# Fitting a nanobody to the 14 kDa phosphohistidine phosphatase

This site on the 14 kDa phosphohistidine phosphatase posed a problem of mixed chemistry. Greasy helix faces and aromatic rings lay beside serines, acids and arginines. A binder had to cover the nonpolar surface without stranding polar groups, which give up water on burial and need new partners.

Target sequence: MANSAEVDDKNYHILNSFTDVDIDESGTFKYILIKLTDRRSSSSKFIVRGYSWASYHADILDRLTASFEAASLTVECVGGGRIRRNENEILVYGYSTGFGRADHTITAERLRKAFPTLKISYSNDGY

Starting nanobody: QVQLQESGGGLVQAGGSLRLSCAASGNISRIDFMGWYRQAPGKEREFVAAIIGESYTAYADSVKGRFTISRDNAKNTVYLQMNSLKPEDTAVYYCASTAGIYWGQGTQVTVSS

In silico complex, binder last:
């Protein structure tokens, strides 16, 4: 079928239409690691979202969920933590009381791709 | 940072039409989502419609067939054409980008019976 590849390209475009990383430019703030799954293709990816306006990790998920579901994506928070960012470095650490500790190695890998000139590190110890 | 500016709200009779506009500025190279939400008095904000990526469109069930979202990429502007309006469409309509991270100030739509 000649059109099957074009359908897969459309499904691929939707998941890739959401940036892998969106975080504040500086400060110390909560973050969550999200697994997005395309309901039609079952393809998935992890994305990182972190913002100083979030009083709780759940606030981030709550703001995002309707938009992702409208795109026919399943949204799963797979943990959280904190990010400390300045102009030279990003440290990923901590955990979410409600969602648990994210796998910070996944988050760090996404951050290294997004910010190749910054020093990216993580800690699983308390904070 | 993305700045969003809505326009086009107003008062209209049931069965009528309105067209909302949302102009985006700032760091628009990160646009992955532009869409509309609405909030009626005493209710939670709800999703209305969005353009996602290049051309994917999504609509809430309550507005399918009546509302159409479109984009003018040259102007970085998204439009919501609202036809066959009902009193229950009365709300403040908010433009949002980046899957709901950045928001405009809102524009009032009032549909009289």
């Amino acid at each position: 079928m000649a059109n099957s590849a074009e359908v897969d390209d459309k499904n691929y475009h939707i998941l890739n239409s959401f940036t892998d990383v969106d975080i504040d430019e500086s400060g110390t703030f909560k973050y969550i690691l999200i697994k997005l799954t395309d309901r039609r293709s079952s393809s998935s990816k992890f994305i990182v979202r972190g913002y100083s306006w979030a009083s709780y990790h759940a606030d981030i998920l709550d703001r995002l969920t309707a938009s992702f579901e409208a795109a026919s994506l399943t949204v799963e928070c797979v943990g959280g933590g904190r990010i400390r960012r300045n102009e030279n470095e990003i440290l990923v650490y901590g955990y979410s009381t409600g969602f648990g500790r994210a796998d910070h190695t996944i988050t760090a890998e996404r951050l290294r791709k997004a910010f190749p000139t910054l020093k990216i590190s993580y800690s699983n110890d308390g904070y | 940072q993305v700045q969003l500016q809505e326009s086009g709200g107003g008062l209209v009779q049931a069965g009528g039409s309105l067209r909302l506009s949302c102009a985006a500025s700032g760091n628009i190279s990160r646009i992955d989502f532009m869409g509309w939400y609405r909030q009626a008095p005493g209710k939670e904000r709800e999703f209305v419609a969005a353009i996602i990526g290049e051309s994917y469109t999504a609509y809430a069930d309550s507005v399918k067939g009546r509302f159409t979202i479109s984009r003018d990429n040259a102007k970085n502007t998204v439009y919501l054409q609202m036809n066959s309006l009902k009193p229950e469409d009365t709300a403040v309509y908010y433009c949002a980008s980046t899957a709901g991270i950045y928001w405009g100030q809102g524009t009032q739509v009032t549909v009289s019976s």

Both structures and binding outcomes were computed from models, with nothing measured. Numbering runs sequentially along each chain, without an antibody scheme, and residues belong to the binder unless called the target's.

At the start, Asp32, Phe33 and Ile52 gathered around target Phe18, and Arg30 paired with target Asp22. Tyr37, Phe47 and Ala99 met the helix bearing target Ser67 and Ala70, while Ile101 lay against target Tyr51, Trp53 and Leu64. A script chose the substitutions, and each variant was built on and compared with the best design so far, the template.

1. The first variant combined p.Ile28Thr and p.Ala58Ile. Ile28 in CDR1 had no lasting contact, and Ala58 in CDR2 only grazed target Ala70. The predicted effect on binding was favorable, and this became the template. Ile58 reached target Ser4, Ala70 and Ala71, while Thr28 stayed clear. The backbone of Ile52 gained a hydrogen bond to target Tyr12, and Arg30 lost its salt bridge. Better nonpolar coverage plausibly helped, though neither substitution was tested alone.

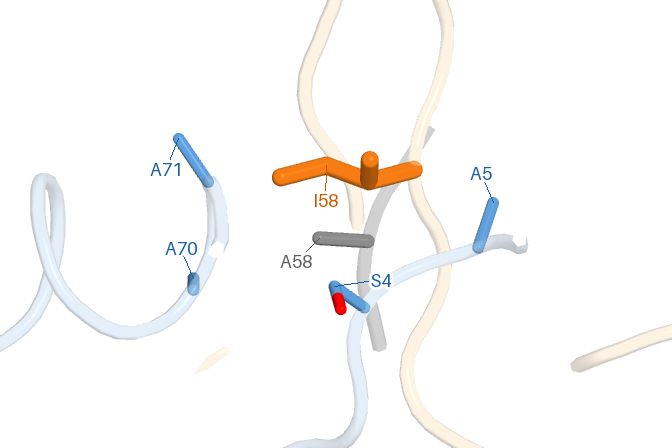
Substitution p.Ala58Ile near target Ser4, Ala70 and Ala71, with the old side chain gray, the new one orange and target residues blue. In every panel, a dashed line is a polar contact in that particular model; a bond that most other predictions lack is treated as absent in the text.

2. Next came p.Gly53His with p.Ile101Leu. Gly53 in CDR2 brushed target Tyr12 and Ser17. Ile101 in CDR3 rested on target Tyr51, Trp53 and Leu64, its backbone hydrogen-bonded to target Arg63. In silico, the pair lowered affinity sharply, and the template stood. No reliable complex emerged, so either an oversized histidine or a differently branched leucine could have been responsible.

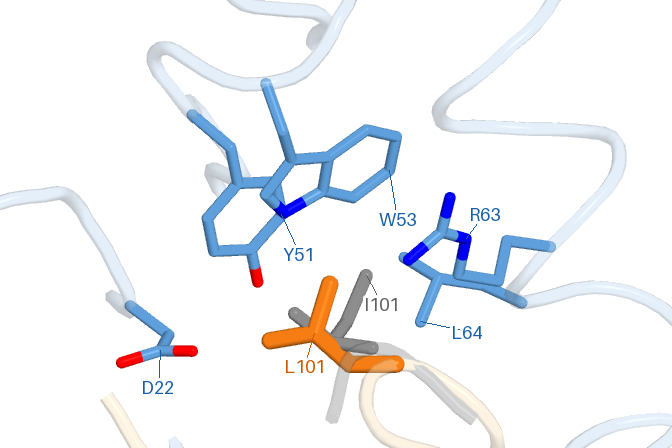
Substitution p.Ile101Leu beside target Tyr51, Trp53, Arg63 and Leu64.

3. The substitution p.Gly100Lys changed a CDR3 residue that skimmed target Arg63 and Ser67. With it, the binder was predicted to rank far below the template, which was kept. Its placement was uncertain. Lysine may have crowded the helix, brought a positive charge near the arginine, or disrupted a backbone shape that needed glycine.

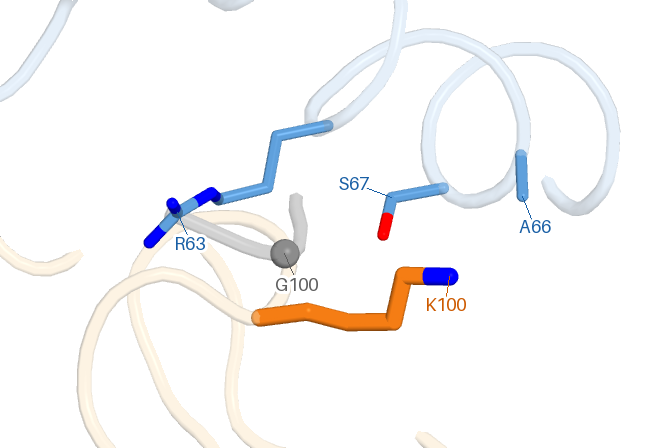
Substitution p.Gly100Lys near target Arg63, Ala66 and Ser67.

4. The substitution p.Ile58Leu moved a methyl branch on the side chain contacting target Ser4, Ala70 and Ala71. Predicted affinity stayed about level, and the template was unchanged. Leu58 retained only target Ala71, and the bond from Ile52 to target Tyr12 disappeared. Apparently this patch tolerated either isomer.

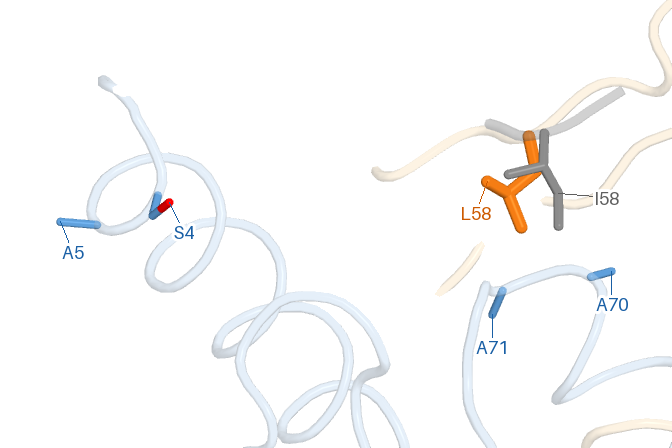
Substitution p.Ile58Leu near target Ser4, Ala70 and Ala71.

5. In p.Ile58Phe with p.Tyr59Thr, the same isoleucine, still against target Ser4, Ala70 and Ala71, changed alongside a CDR2 tyrosine with no persistent contact. The computed effect was strongly unfavorable, and neither was kept. The binder had no dependable position. A rigid ring may have been too bulky, or Tyr59 may have supported the nanobody's own structure.

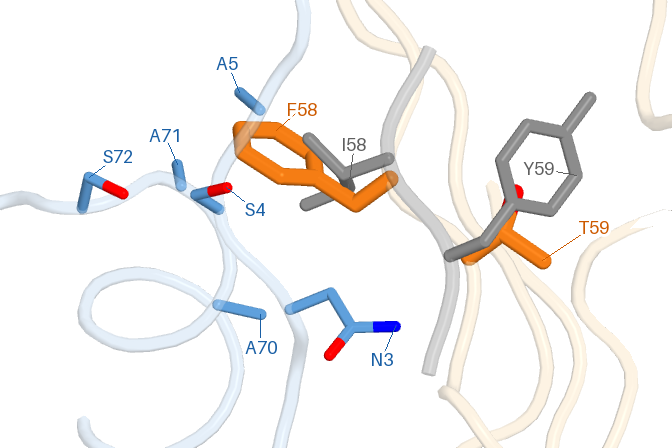
Substitutions p.Ile58Phe and p.Tyr59Thr near target Ser4, Ala70, Ala71 and Ser72.

6. The substitution p.Thr57Ile altered a CDR2 residue that did not regularly meet the target. In the model it raised affinity, giving a new template. Ile57 also stayed clear, but Asn27 gained a hydrogen bond to target Glu25 and Ile52 left target Ala71. Any benefit was presumably indirect, and the contacts did not explain it.

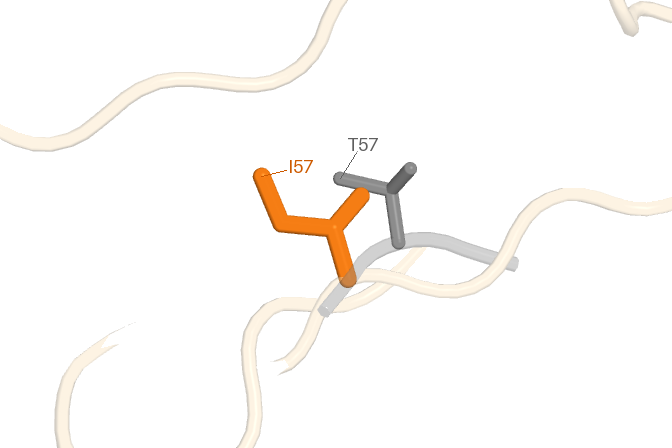
Substitution p.Thr57Ile, with no target residue close enough to draw.

7. The substitution p.Ile101Trp enlarged the residue nestled among target Tyr51, Trp53, Arg63 and Leu64. This variant's predicted binding fell far below the template's, so isoleucine stayed. No trustworthy arrangement was found. Aromatic neighbors can welcome an indole, but this recess probably required isoleucine's compact shape.

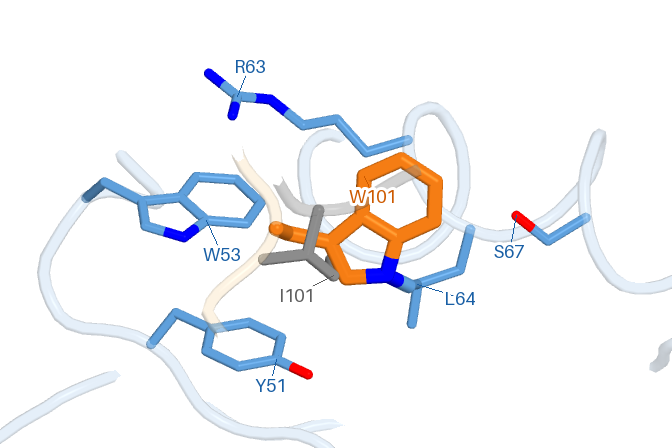
Substitution p.Ile101Trp among target Tyr51, Trp53, Arg63 and Leu64.

8. Here p.Ser55Thr accompanied p.Ile58Leu. Ser55 in CDR2 had no stable contact, and Ile58 now covered target Ala70 and Ala71. Affinity was expected to stay put, and the template remained. Thr55 found no partner and Leu58 covered both alanines, again suggesting that either aliphatic isomer sufficed.

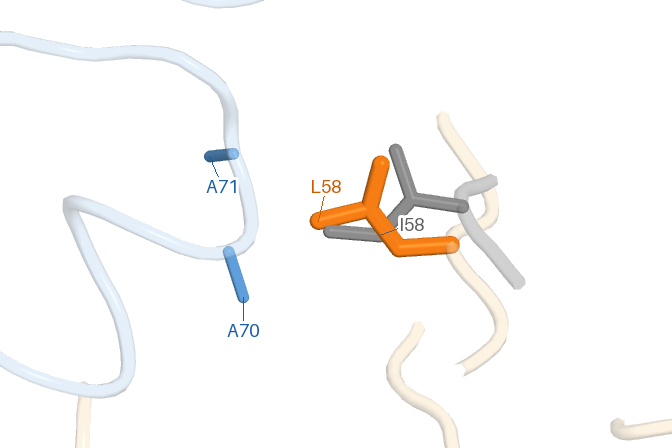
Substitution p.Ile58Leu against target Ala70 and Ala71.

9. The substitution p.Phe33His put a polar ring in place of the CDR1 phenyl lying against target Phe18 and Ser67. The predicted effect was unfavorable, and it was dropped. The binder shifted, with His33 touching target Ser17 and hydrogen-bonding to the backbone of target Asn16. Gly100 gained a backbone bond to target Ser67, but Asp32 and Ile52 left target Phe18, and Asp32 lost a salt bridge it had acquired with target Arg49. The new bonds apparently could not repay those losses.

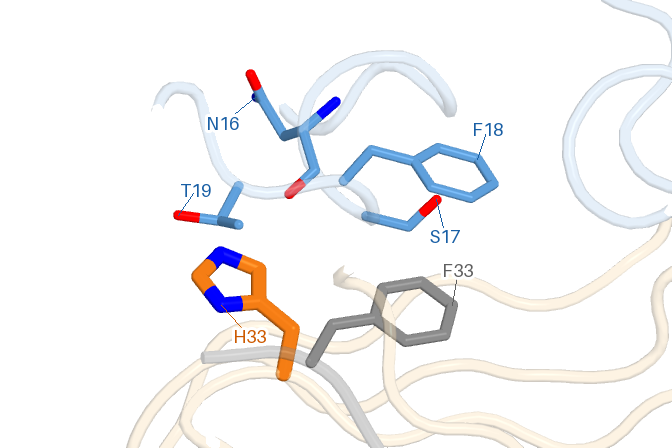
Substitution p.Phe33His near target Asn16, Ser17 and Phe18, with the old binder laid onto the new pose.

10. The substitution p.Thr98Asn changed a CDR3 residue in glancing contact with target Asp22, Tyr51 and Leu64. In silico, it raised affinity greatly, and the variant became the template. Asn98 hydrogen-bonded to target Asp22, and Tyr37 settled against target Ala66. The amide likely placed a donor within reach of a carboxylate that threonine's shorter side chain had only approached.

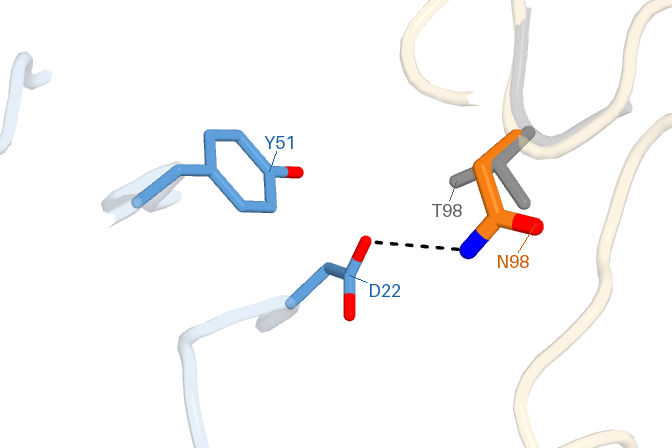
Substitution p.Thr98Asn beside target Asp22 and Tyr51.

11. The substitution p.Asp32Ser shortened a busy CDR1 residue. Asp32 contacted target Phe18 and Thr19, hydrogen-bonded to the latter's backbone and formed a salt bridge with target Arg49. With serine, the binder ranked far lower in predicted affinity and was set aside. Ser32 merely brushed target Ser17, Phe18 and Thr19, and Tyr37 left target Ala66. Serine seemed to lack both the reach and the charge required.

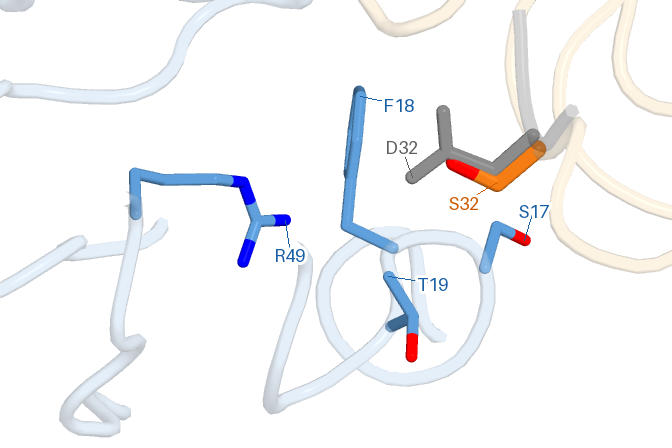
Substitution p.Asp32Ser near target Phe18, Thr19 and Arg49.

12. The next variant paired p.Ile52Leu with p.Gly100Ser. Ile52 in CDR2 covered target Ile14, Ser17 and Phe18, while Gly100 lightly met target Arg63 and Ser67. Modelled affinity decreased steeply, leaving the template in place. Leu52 lost target Ile14. Ser100 hydrogen-bonded to target Ser67, but Tyr37 lost its bond to that residue's backbone and its contact with target Ala66. Asp32's salt bridge also broke. One new bond seemingly came at the expense of established ones, though the cause could not be assigned.

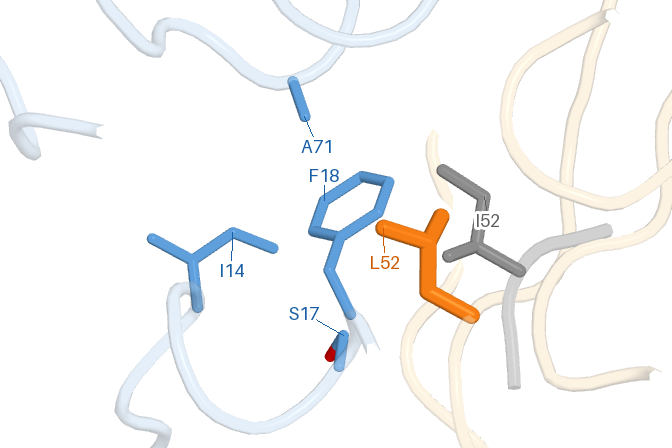
Substitution p.Ile52Leu near target Ile14, Ser17 and Phe18.

13. Then p.Arg30Thr was combined with p.Ile52Val. Arg30 in CDR1 was again paired with target Asp22, but also sat near target Arg85. Ile52 still covered target Ile14, Ser17 and Phe18. The computed effect was favorable, and both entered the template. Thr30 only grazed target Asp22, while Val52 kept all of isoleucine's partners. Relief of charge repulsion may have outweighed the lost salt bridge, with Asn98 already serving that aspartate, but valine's fit could also have contributed.

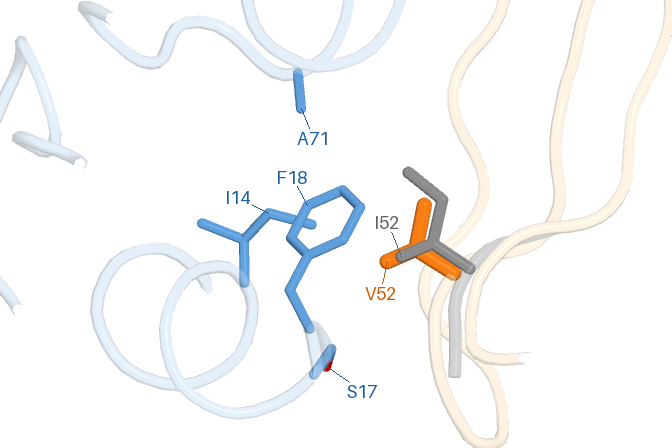
Substitution p.Ile52Val near target Ile14, Ser17 and Phe18.

14. The substitution p.Ala99Arg replaced a CDR3 residue whose methyl met target Phe68 and whose backbone hydrogen-bonded to target Ser67. The model indicated much lower affinity, so alanine was retained. The complex could not be placed with confidence. A long, charged side chain probably did not fit this tight, largely nonpolar spot.

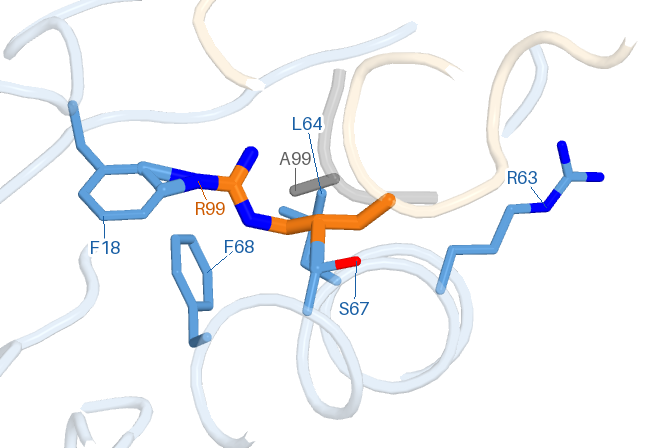
Substitution p.Ala99Arg among target Phe18, Leu64, Ser67 and Phe68.

15. In p.Val52Ile with p.Gly100Asn, the valine contacting target Ile14, Ser17 and Phe18 reverted, and the glycine skimming target Arg63 and Ser67 gained an amide. The variant was predicted to rank far below the template and was discarded. Ile52 missed target Ser17, Asn100 made only faint contact, and Ile101 gained contact with target Arg63. Tyr37 lost its hold on target Ala66 and Ser67. Since Ile52 had served in earlier templates, Asn100 was the likelier cause.

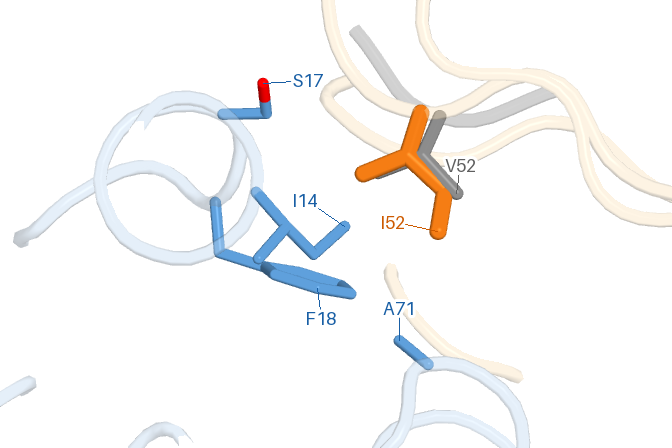
Substitution p.Val52Ile near target Ile14, Ser17 and Phe18.

16. The substitutions p.Ile58Leu and p.Ala99Ile changed the residue covering target Ala70 and Ala71 and the one meeting target Ser67 and Phe68. Expected affinity dropped heavily, and the template stood. No credible binding geometry emerged. Leu58 had been tolerated before, so suspicion fell on Ile99, suggesting that even nonpolar bulk was too much there.

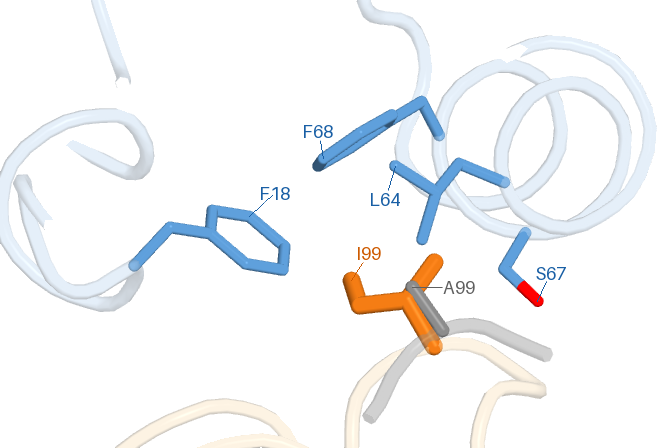
Substitution p.Ala99Ile among target Phe18, Leu64, Ser67 and Phe68.

The best design was variant 13, carrying p.Ile28Thr, p.Arg30Thr, p.Ile52Val, p.Thr57Ile, p.Ala58Ile and p.Thr98Asn. It was predicted to bind far better than the start, with a confidently modelled interface.

Final nanobody: QVQLQESGGGLVQAGGSLRLSCAASGNTSTIDFMGWYRQAPGKEREFVAAIVGESYIIYADSVKGRFTISRDNAKNTVYLQMNSLKPEDTAVYYCASNAGIYWGQGTQVTVSS

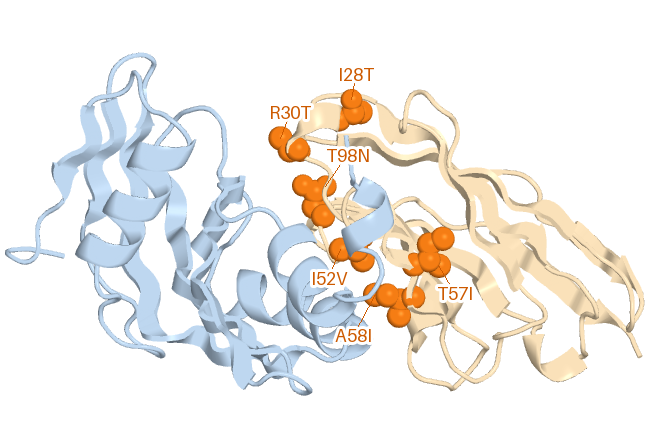
The final complex, with the target pale blue, the binder pale orange and side chains that differ from the start as orange spheres.

The predictions favored precisely placed polar partners: Asp32 for target Thr19 and Arg49, Asn98 for target Asp22, and an undisturbed Tyr37 for target Ser67. They favored Phe33 and a β-branched aliphatic residue at 52 around target Phe18, isoleucine or leucine at 58 over target Ala70 and Ala71, and Ile101 beside target Tyr51 and Trp53. Less certainly, they favored a neutral residue at 30, near target Arg85. Against the helix, they favored keeping Ala99 and Gly100 small. The things to avoid were extra bulk at positions 99 to 101, loss of the carboxylate at 32, and new hydrogen bonds that displaced existing contacts.